# Single substitutions in a nanobody designed against UPF0346 protein CD29_09455

Target, UPF0346 protein CD29_09455 from Bacillales (possibly one domain of it): MRKSFYHFVLTYRGGDWSDQKSRFAESAFDDHGFPKTSTSFEEISSYIETKADDMLSTSAFDELWDIYRLKYEN

Starting binder, a 120-residue nanobody (VHH): QVQLVESGGGLVQAGGSLRLSCAASGSISNMDTVGWYRQAPGKQREVVATSNDDGYINYADSVKGRFTISRDNDKNTVDLQMNNLKPEDTADYYCRAVEIDDDGDYIEYWGQGTQVTVSS

Here is the predicted structure of the unmutated complex.
């Protein structure tokens, strides 16, 4: 079964604060409203745009989504 | 039920090398993320190196090119090879493992630590 994007993102928690993917992961974990079961780019990207949280940056999201997509493309 | 046990710490002269090892015992389903952290006296714990299940490895800037994290899923071990050690690397080193279950519950395990002292 394909893991949700949230589950994938949680594996980036605990990294160095200079790493934007780690900062994104920490913010997603602290965000009770983050879509935890979604695998949809459109749903998650829309949520992040609406949330407007500096730590849930579009740049970090794009990096994480590219890795997630390549992992689960098959 | 899971215990992490670090080993390999000790006293070493600047420029030397040490290899830390962390063995996981008990029943752990997945090690979704593993890592090494360190804490010097009077300072906050800081990340040294992490490795997730996608093969993404993150190093603190201060250790890049000198330290290498590796994992062996058959032995349930996580190692940290530390080369060209400096006095500022002196700290207690802690192993961390993370299990994320199907419900997304985040379960953290920590070792008791191993001391590394680098003399000038």

Numbering runs sequentially along each chain and follows no antibody scheme. All structures here are computed models, and the binding outcomes are predicted from them, not measured.

The site centers on a helical stretch of the target containing His7, Phe8, Leu10, Thr11 and Tyr12, followed by a loop carrying Arg13, Gly14, Gly15, Asp16 and Asp19. The target's Lys3, Lys21, Phe29 and Lys71 also take part. In the starting complex, the binder's CDR1 meets target Lys3 and Thr11, and its CDR2 spans Phe8, Thr11, Tyr12, Asp19 and all three of these lysines. CDR3 lies against target His7, Leu10, Thr11, Arg13 and Phe29, while framework residues touch the loop.

Each candidate makes one substitution in the incumbent, the best design so far, and is compared with it.

Candidate 1. T33L, in CDR1, is predicted to weaken binding. The binder's Thr33 forms a hydrogen bond with the backbone of target Thr11. Leucine rests against the same residue but has no polar side-chain group to make that bond, and nonpolar contact appears to be a poor replacement. The starting design remains the incumbent.

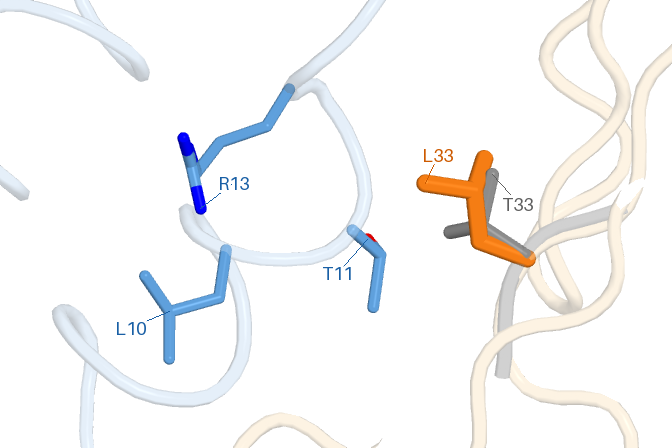
T33L beside target Leu10, Thr11 and Arg13, with the old side chain gray, the new one orange and the target's residues blue. Dashes in these pictures mark polar contacts in a single prediction; the text goes by what most predictions agree on, which may be fewer bonds.

Candidate 2. Y106L, in CDR3, is expected to reduce affinity sharply and is discarded. The binder's Tyr106 lies against target Leu10, Arg13 and Phe29, a surface well suited to a broad aromatic ring. With leucine, the complex cannot be modeled reliably, so the new contacts are unknown. Hydrophobic character alone is apparently insufficient here.

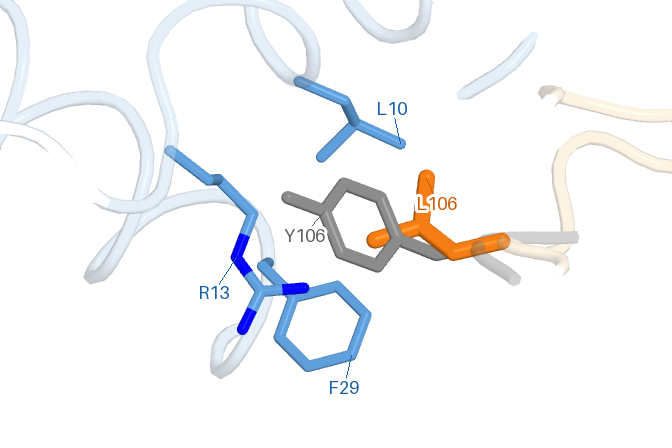
Y106L with target Leu10, Arg13 and Phe29.

Candidate 3. D54L, in CDR2, is predicted to be tolerated, with no clear gain, so the incumbent stands. The binder's Asp54 sits against target Phe8 and Lys71 and forms a salt bridge with the lysine. Leucine still touches both, but that bridge disappears, as does the one from neighboring Asp53 to Lys71. A better nonpolar match to Phe8 may offset the lost charge pairing.

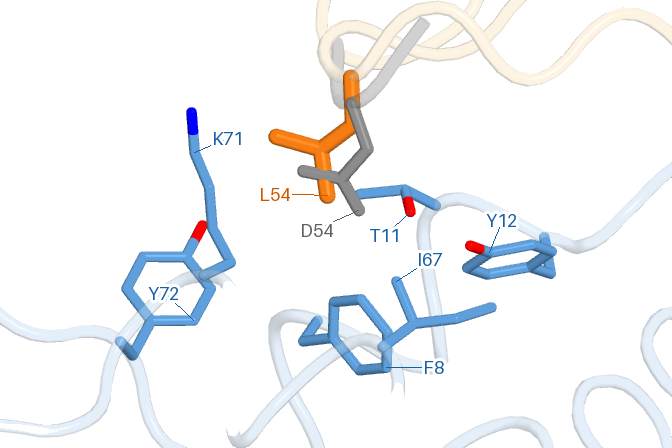
D54L among target Phe8, Thr11, Tyr12 and Lys71.

Candidate 4. D54N is predicted to strengthen binding and becomes the incumbent. Asparagine keeps the aspartate's contact with target Phe8 and Lys71, and trades the salt bridge for hydrogen bonds to Thr11 and Lys71. A neutral amide can both donate and accept, which plausibly suits a polar site next to an aromatic ring.

Elsewhere, the binder's Arg96 gains a hydrogen bond to the backbone of target Arg13. The design improves despite losing links from binder Asp32, Asp53 and Asn58 to target Lys3, Lys71 and Asp19, respectively.

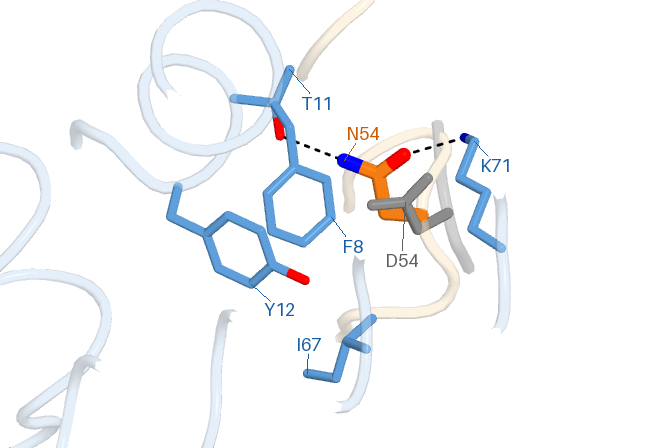
D54N among target Phe8, Thr11, Tyr12 and Lys71.

Candidate 5. T33D is predicted to be severely damaging and is dropped. Aspartate loses the threonine's hydrogen bond to the backbone of target Thr11 and only grazes Thr11 and Arg13. A carboxylate cannot donate a hydrogen bond and is costly to shield from water, which may explain the penalty. The binder's Asp61 also comes close to the like-charged target Asp16, and binder Arg96 loses its bond to the target backbone.

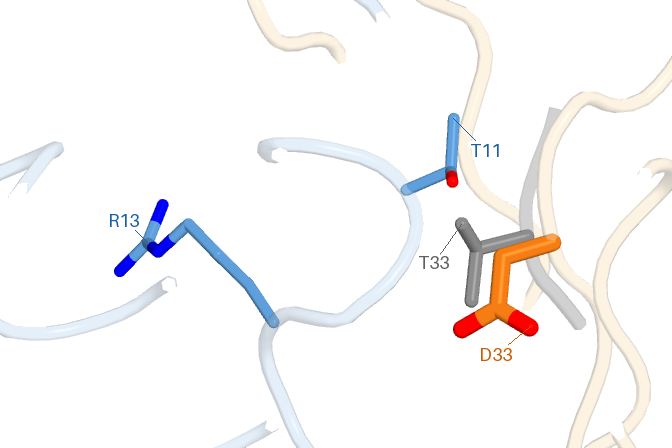
T33D next to target Thr11 and Arg13.

Candidate 6. Y56T, in CDR2, scores below the incumbent in predicted binding and is not kept. The binder's Tyr56 covers target Tyr12, Asp19 and Lys21 and hydrogen-bonds to Asp19, whereas the short, branched threonine scarcely reaches Tyr12. Nearby, binder Asn54 loses its hydrogen bonds and its contact with target Phe8. New salt bridges to target Lys3 evidently do not compensate.

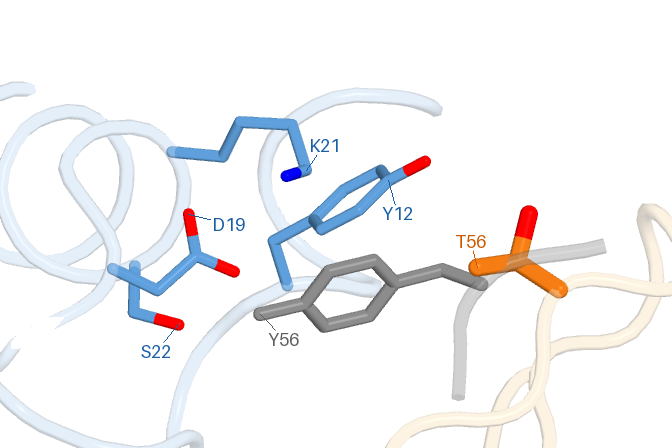
Y56T with target Tyr12, Asp19, Lys21 and Ser22.

Candidate 7. G104N, in CDR3, is expected to enhance affinity, and the incumbent now carries D54N/G104N. Glycine, having no side chain, only brushes target Leu10. Asparagine reaches the rings of target Tyr6 and His7 and forms a hydrogen bond with the backbone of Lys36. The binder's Asp101 also gains a backbone hydrogen bond to target His7, although Arg96 loses its bond to target Arg13. The benefit probably comes from engaging surface that glycine leaves uncovered.

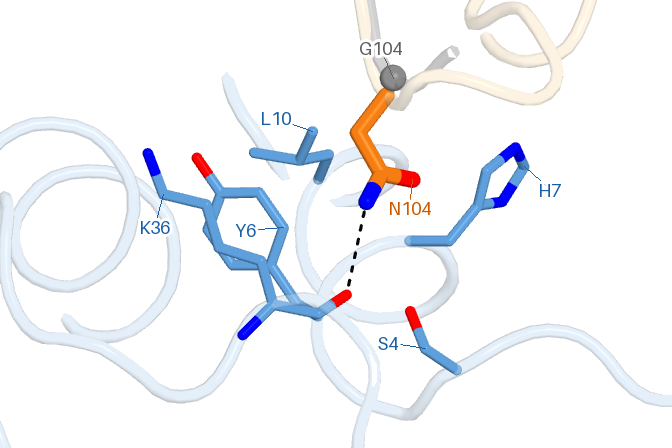
G104N near target Tyr6, His7, Leu10 and Lys36.

Candidate 8. T33N leaves predicted binding essentially unchanged, so threonine stays. Asparagine preserves the hydrogen bond to the backbone of target Thr11, while binder Asp32 gains contact with Thr11 and binder Tyr106 loses contact with target Phe29. Set beside the leucine and aspartate results, this suggests that position 33 needs a small, neutral side chain able to bond to the target backbone.

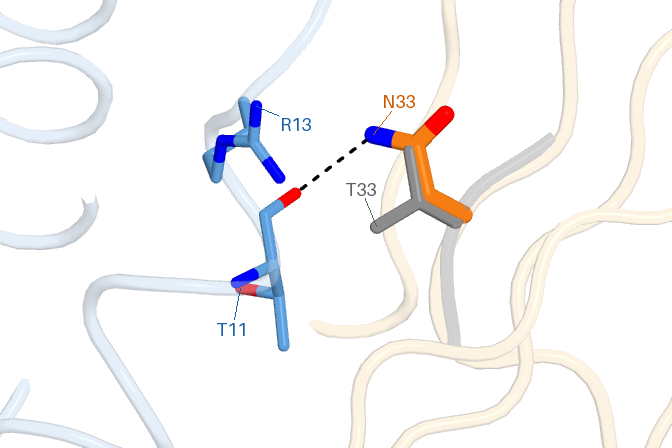
T33N next to target Thr11 and Arg13.

Candidate 9. Y56T, now made in the D54N/G104N incumbent, is predicted to weaken binding greatly and is again rejected. Threonine gives up the tyrosine's contacts with target Asp19 and Lys21 and makes only marginal contact with Tyr12. The binder's Asn52 and Asn54 both lose hydrogen bonds to target Thr11, and Asn54 leaves Phe8. Seen in both backgrounds, the disturbance at Asn54 suggests that residue 56 helps seat the rest of CDR2.

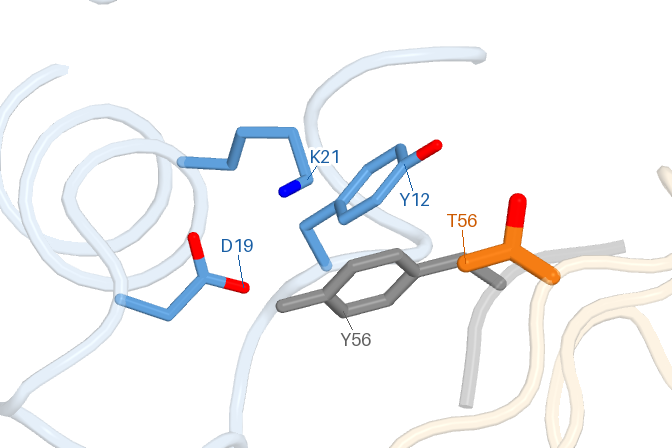
Y56T with target Tyr12, Asp19 and Lys21.

Candidate 10. N104L is predicted to be tolerated but no better, and asparagine is retained. Leucine keeps contact with target Tyr6 and His7 and touches Lys36 without the hydrogen bond. The binder also loses the Asp101 backbone bond to target His7 and the Asp102 salt bridge to target Lys3. Since polar and nonpolar side chains of similar size fare alike, filling the space seems to matter more than the particular bond.

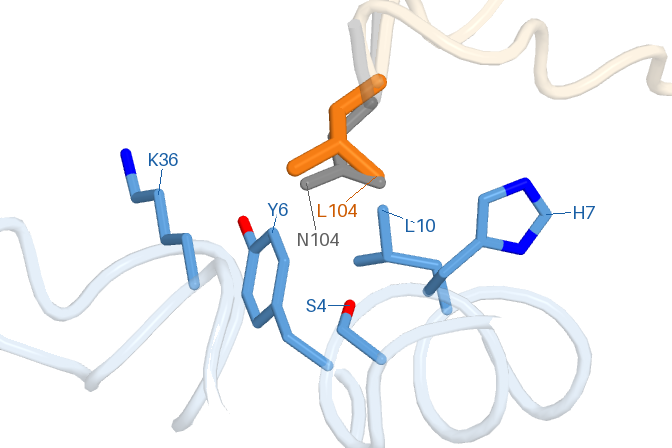
N104L near target Tyr6, His7, Leu10 and Lys36.

Candidate 11. Y56N scores level with the incumbent in predicted binding and is not adopted. Asparagine gives up the tyrosine's contacts with target Asp19 and Lys21 but, unlike threonine, stays firmly against Tyr12. The binder's Asn58 picks up a hydrogen bond to target Asp19, perhaps covering for the one lost, while Tyr106 slips off target Phe29. An aromatic ring is thus apparently dispensable at position 56, provided these target residues remain engaged.

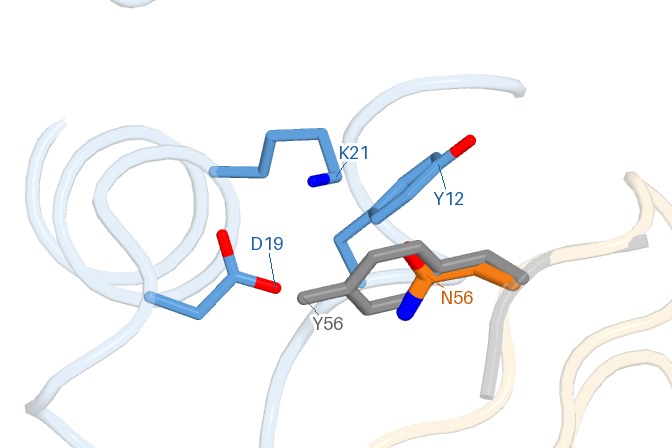
Y56N with target Tyr12, Asp19 and Lys21.

Candidate 12. T33W is expected to reduce affinity and is set aside. Tryptophan leans against target Thr11 without the threonine's backbone hydrogen bond. In the binder's framework, Tyr37 loses its bond to the backbone of target Gly14 and Val47 leaves Asp16, while CDR2's Asn54 leaves Phe8. Some contacts form, including a bond from binder Asn52 to the Thr11 backbone, but the bulky ring seems to shift the binder unfavorably.

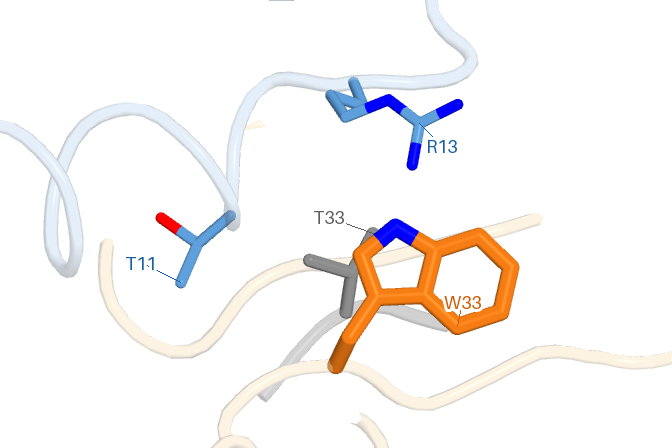
T33W next to target Thr11 and Arg13.

Candidate 13. D32L, in CDR1, is predicted to be highly damaging and goes no further. In the incumbent, Asp32 has only slight contact with target His7 and Thr11, and leucine actually sits more closely against Thr11. The local contacts therefore do not explain the result. The cost may be indirect, since binder Asn54, Asn58 and Ile100 lose hydrogen bonds to target Thr11, Asp16 and His7, respectively.

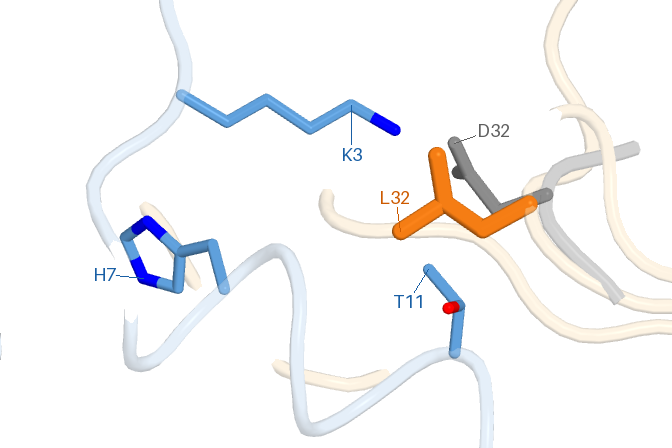
D32L near target Lys3, His7 and Thr11.

Candidate 14. R96I, at the base of CDR3, scores far below the incumbent in predicted binding, so arginine stays. Arg96 only skims target Arg13 and Gly14, and isoleucine makes no lasting target contact. That difference seems too small to account for the drop. Because binder Asp101 and Asn104 both lose interactions with target His7, the arginine may help hold CDR3 in position.

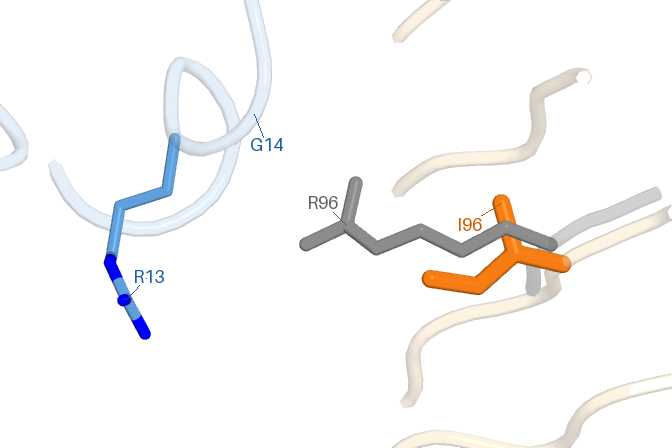
R96I beside target Arg13 and Gly14.

Candidate 15. T50Q, in CDR2, is expected to leave affinity about the same and is not carried forward. Threonine lightly touches target Gly14 and Gly15, while the longer glutamine forms a hydrogen bond with the backbone of Arg13. The binder's Arg96 bonds to that backbone too, but Asp101 loses its bond to target His7. The gains and the loss may roughly cancel.

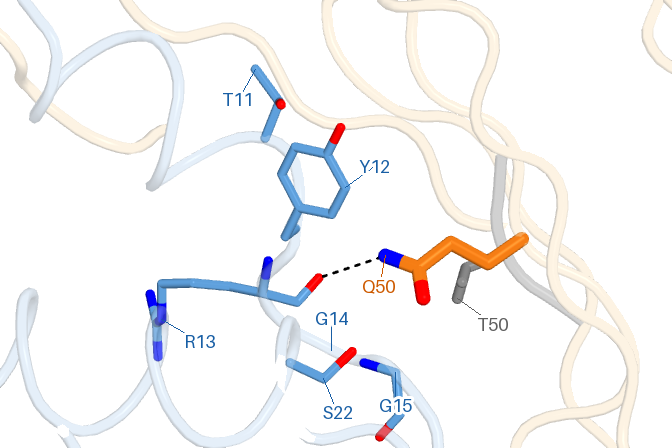
T50Q beside target Tyr12, Arg13, Gly14 and Gly15.

Candidate 16. N54L is predicted to weaken binding, and Asn54 is kept. Leucine retains contact with target Phe8 and Lys71 but cannot reproduce the hydrogen bonds to Thr11 and Lys71. The binder's Asn58 also exchanges its bond to the target Asp16 backbone for one to Asp19. The result agrees with candidates 3 and 4: leucine roughly matches aspartate, and asparagine surpasses both, probably by supplying hydrogen bonds without a charge.

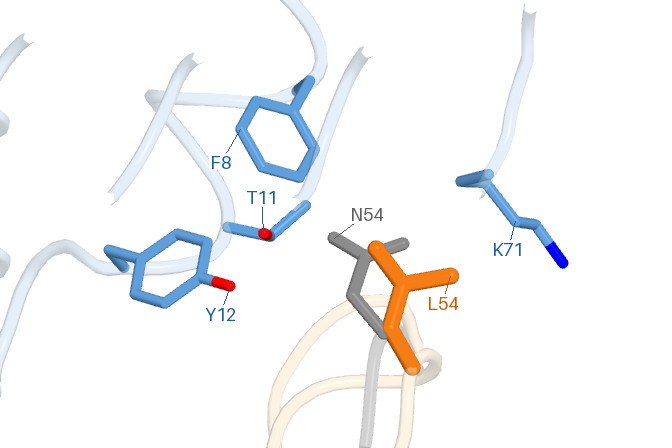
N54L among target Phe8, Thr11, Tyr12 and Lys71.

Candidate 17. Y106R is expected to reduce affinity drastically and is rejected. As with leucine at this position, no dependable model of the complex emerges. Arginine would replace the ring that covers target Leu10, Arg13 and Phe29 with a flexible chain, and could bring a positive charge near Arg13. Since the uncharged leucine fares badly too, loss of the tyrosine ring is the likelier common cause.

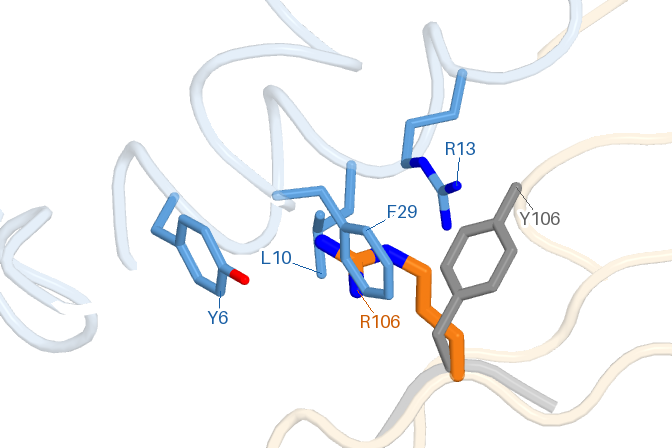
Y106R laid onto the earlier design's pose, with target Tyr6, Leu10, Arg13 and Phe29.

Candidate 18. Y56W is predicted to be advantageous and becomes the incumbent. Tryptophan keeps the tyrosine's contacts with target Tyr12 and Asp19, including a hydrogen bond to Asp19, and gives up Lys21 for Gly15 and Ser22. The binder's Asn58 now lies against target Asp19 and bonds to it, and Asp32 settles against target Thr11, although Asn54 has less contact with target Lys71. The larger indole probably covers this patch more fully while still offering a hydrogen-bond donor.

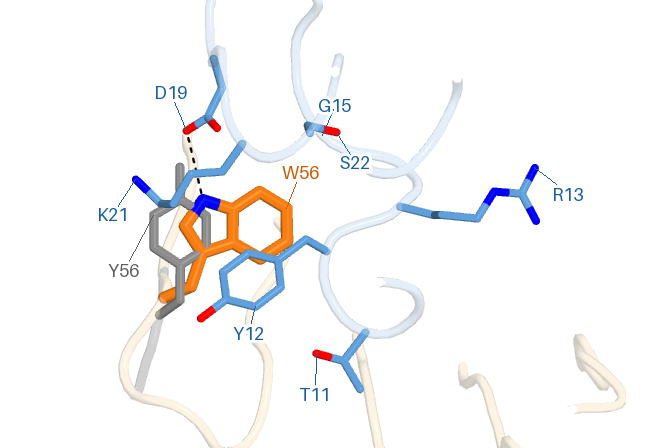
Y56W among target Tyr12, Gly15, Asp19, Lys21 and Ser22.

The best design overall carries D54N/Y56W/G104N. It is predicted to bind far more strongly than the starting nanobody, and its interface is modeled with confidence.

Final binder: QVQLVESGGGLVQAGGSLRLSCAASGSISNMDTVGWYRQAPGKQREVVATSNDNGWINYADSVKGRFTISRDNDKNTVDLQMNNLKPEDTADYYCRAVEIDDDNDYIEYWGQGTQVTVSS

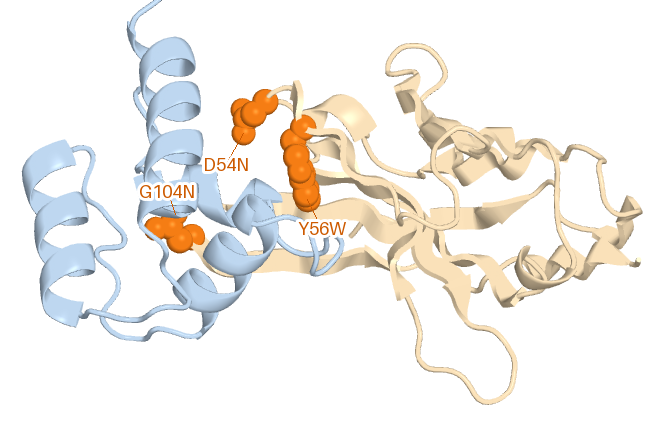
The whole final complex, with the target pale blue, the binder pale orange and the side chains that differ from the start shown as orange spheres.

For this target, the predictions favor a binder that surrounds Thr11 with small, neutral hydrogen-bonding groups and covers the neighboring patches with aromatic rings. Binder position 33 does best with threonine or asparagine, bonded to the target's Thr11 backbone. Position 54 favors asparagine, which links target Thr11 and Lys71 while touching Phe8. Position 56 needs firm contact with target Tyr12, with tryptophan the best residue tested. Position 104 benefits from a medium-sized side chain against target Tyr6 and His7, and position 106 favors keeping tyrosine over Leu10, Arg13 and Phe29. The binder's Tyr37, Val47, Asn52, Asn58, Ile100 and Asp102 also contribute contacts, though none is varied here.

The predictions argue against nonpolar, bulky or acidic residues at binder position 33, threonine at 56, and leucine or arginine at 106. They also disfavor aliphatic replacements for binder Asp32 and Arg96, even though both touch the target only lightly. Extra salt bridges to the target's lysines do not reliably improve predicted binding, and a new contact counts for little if established ones elsewhere are lost.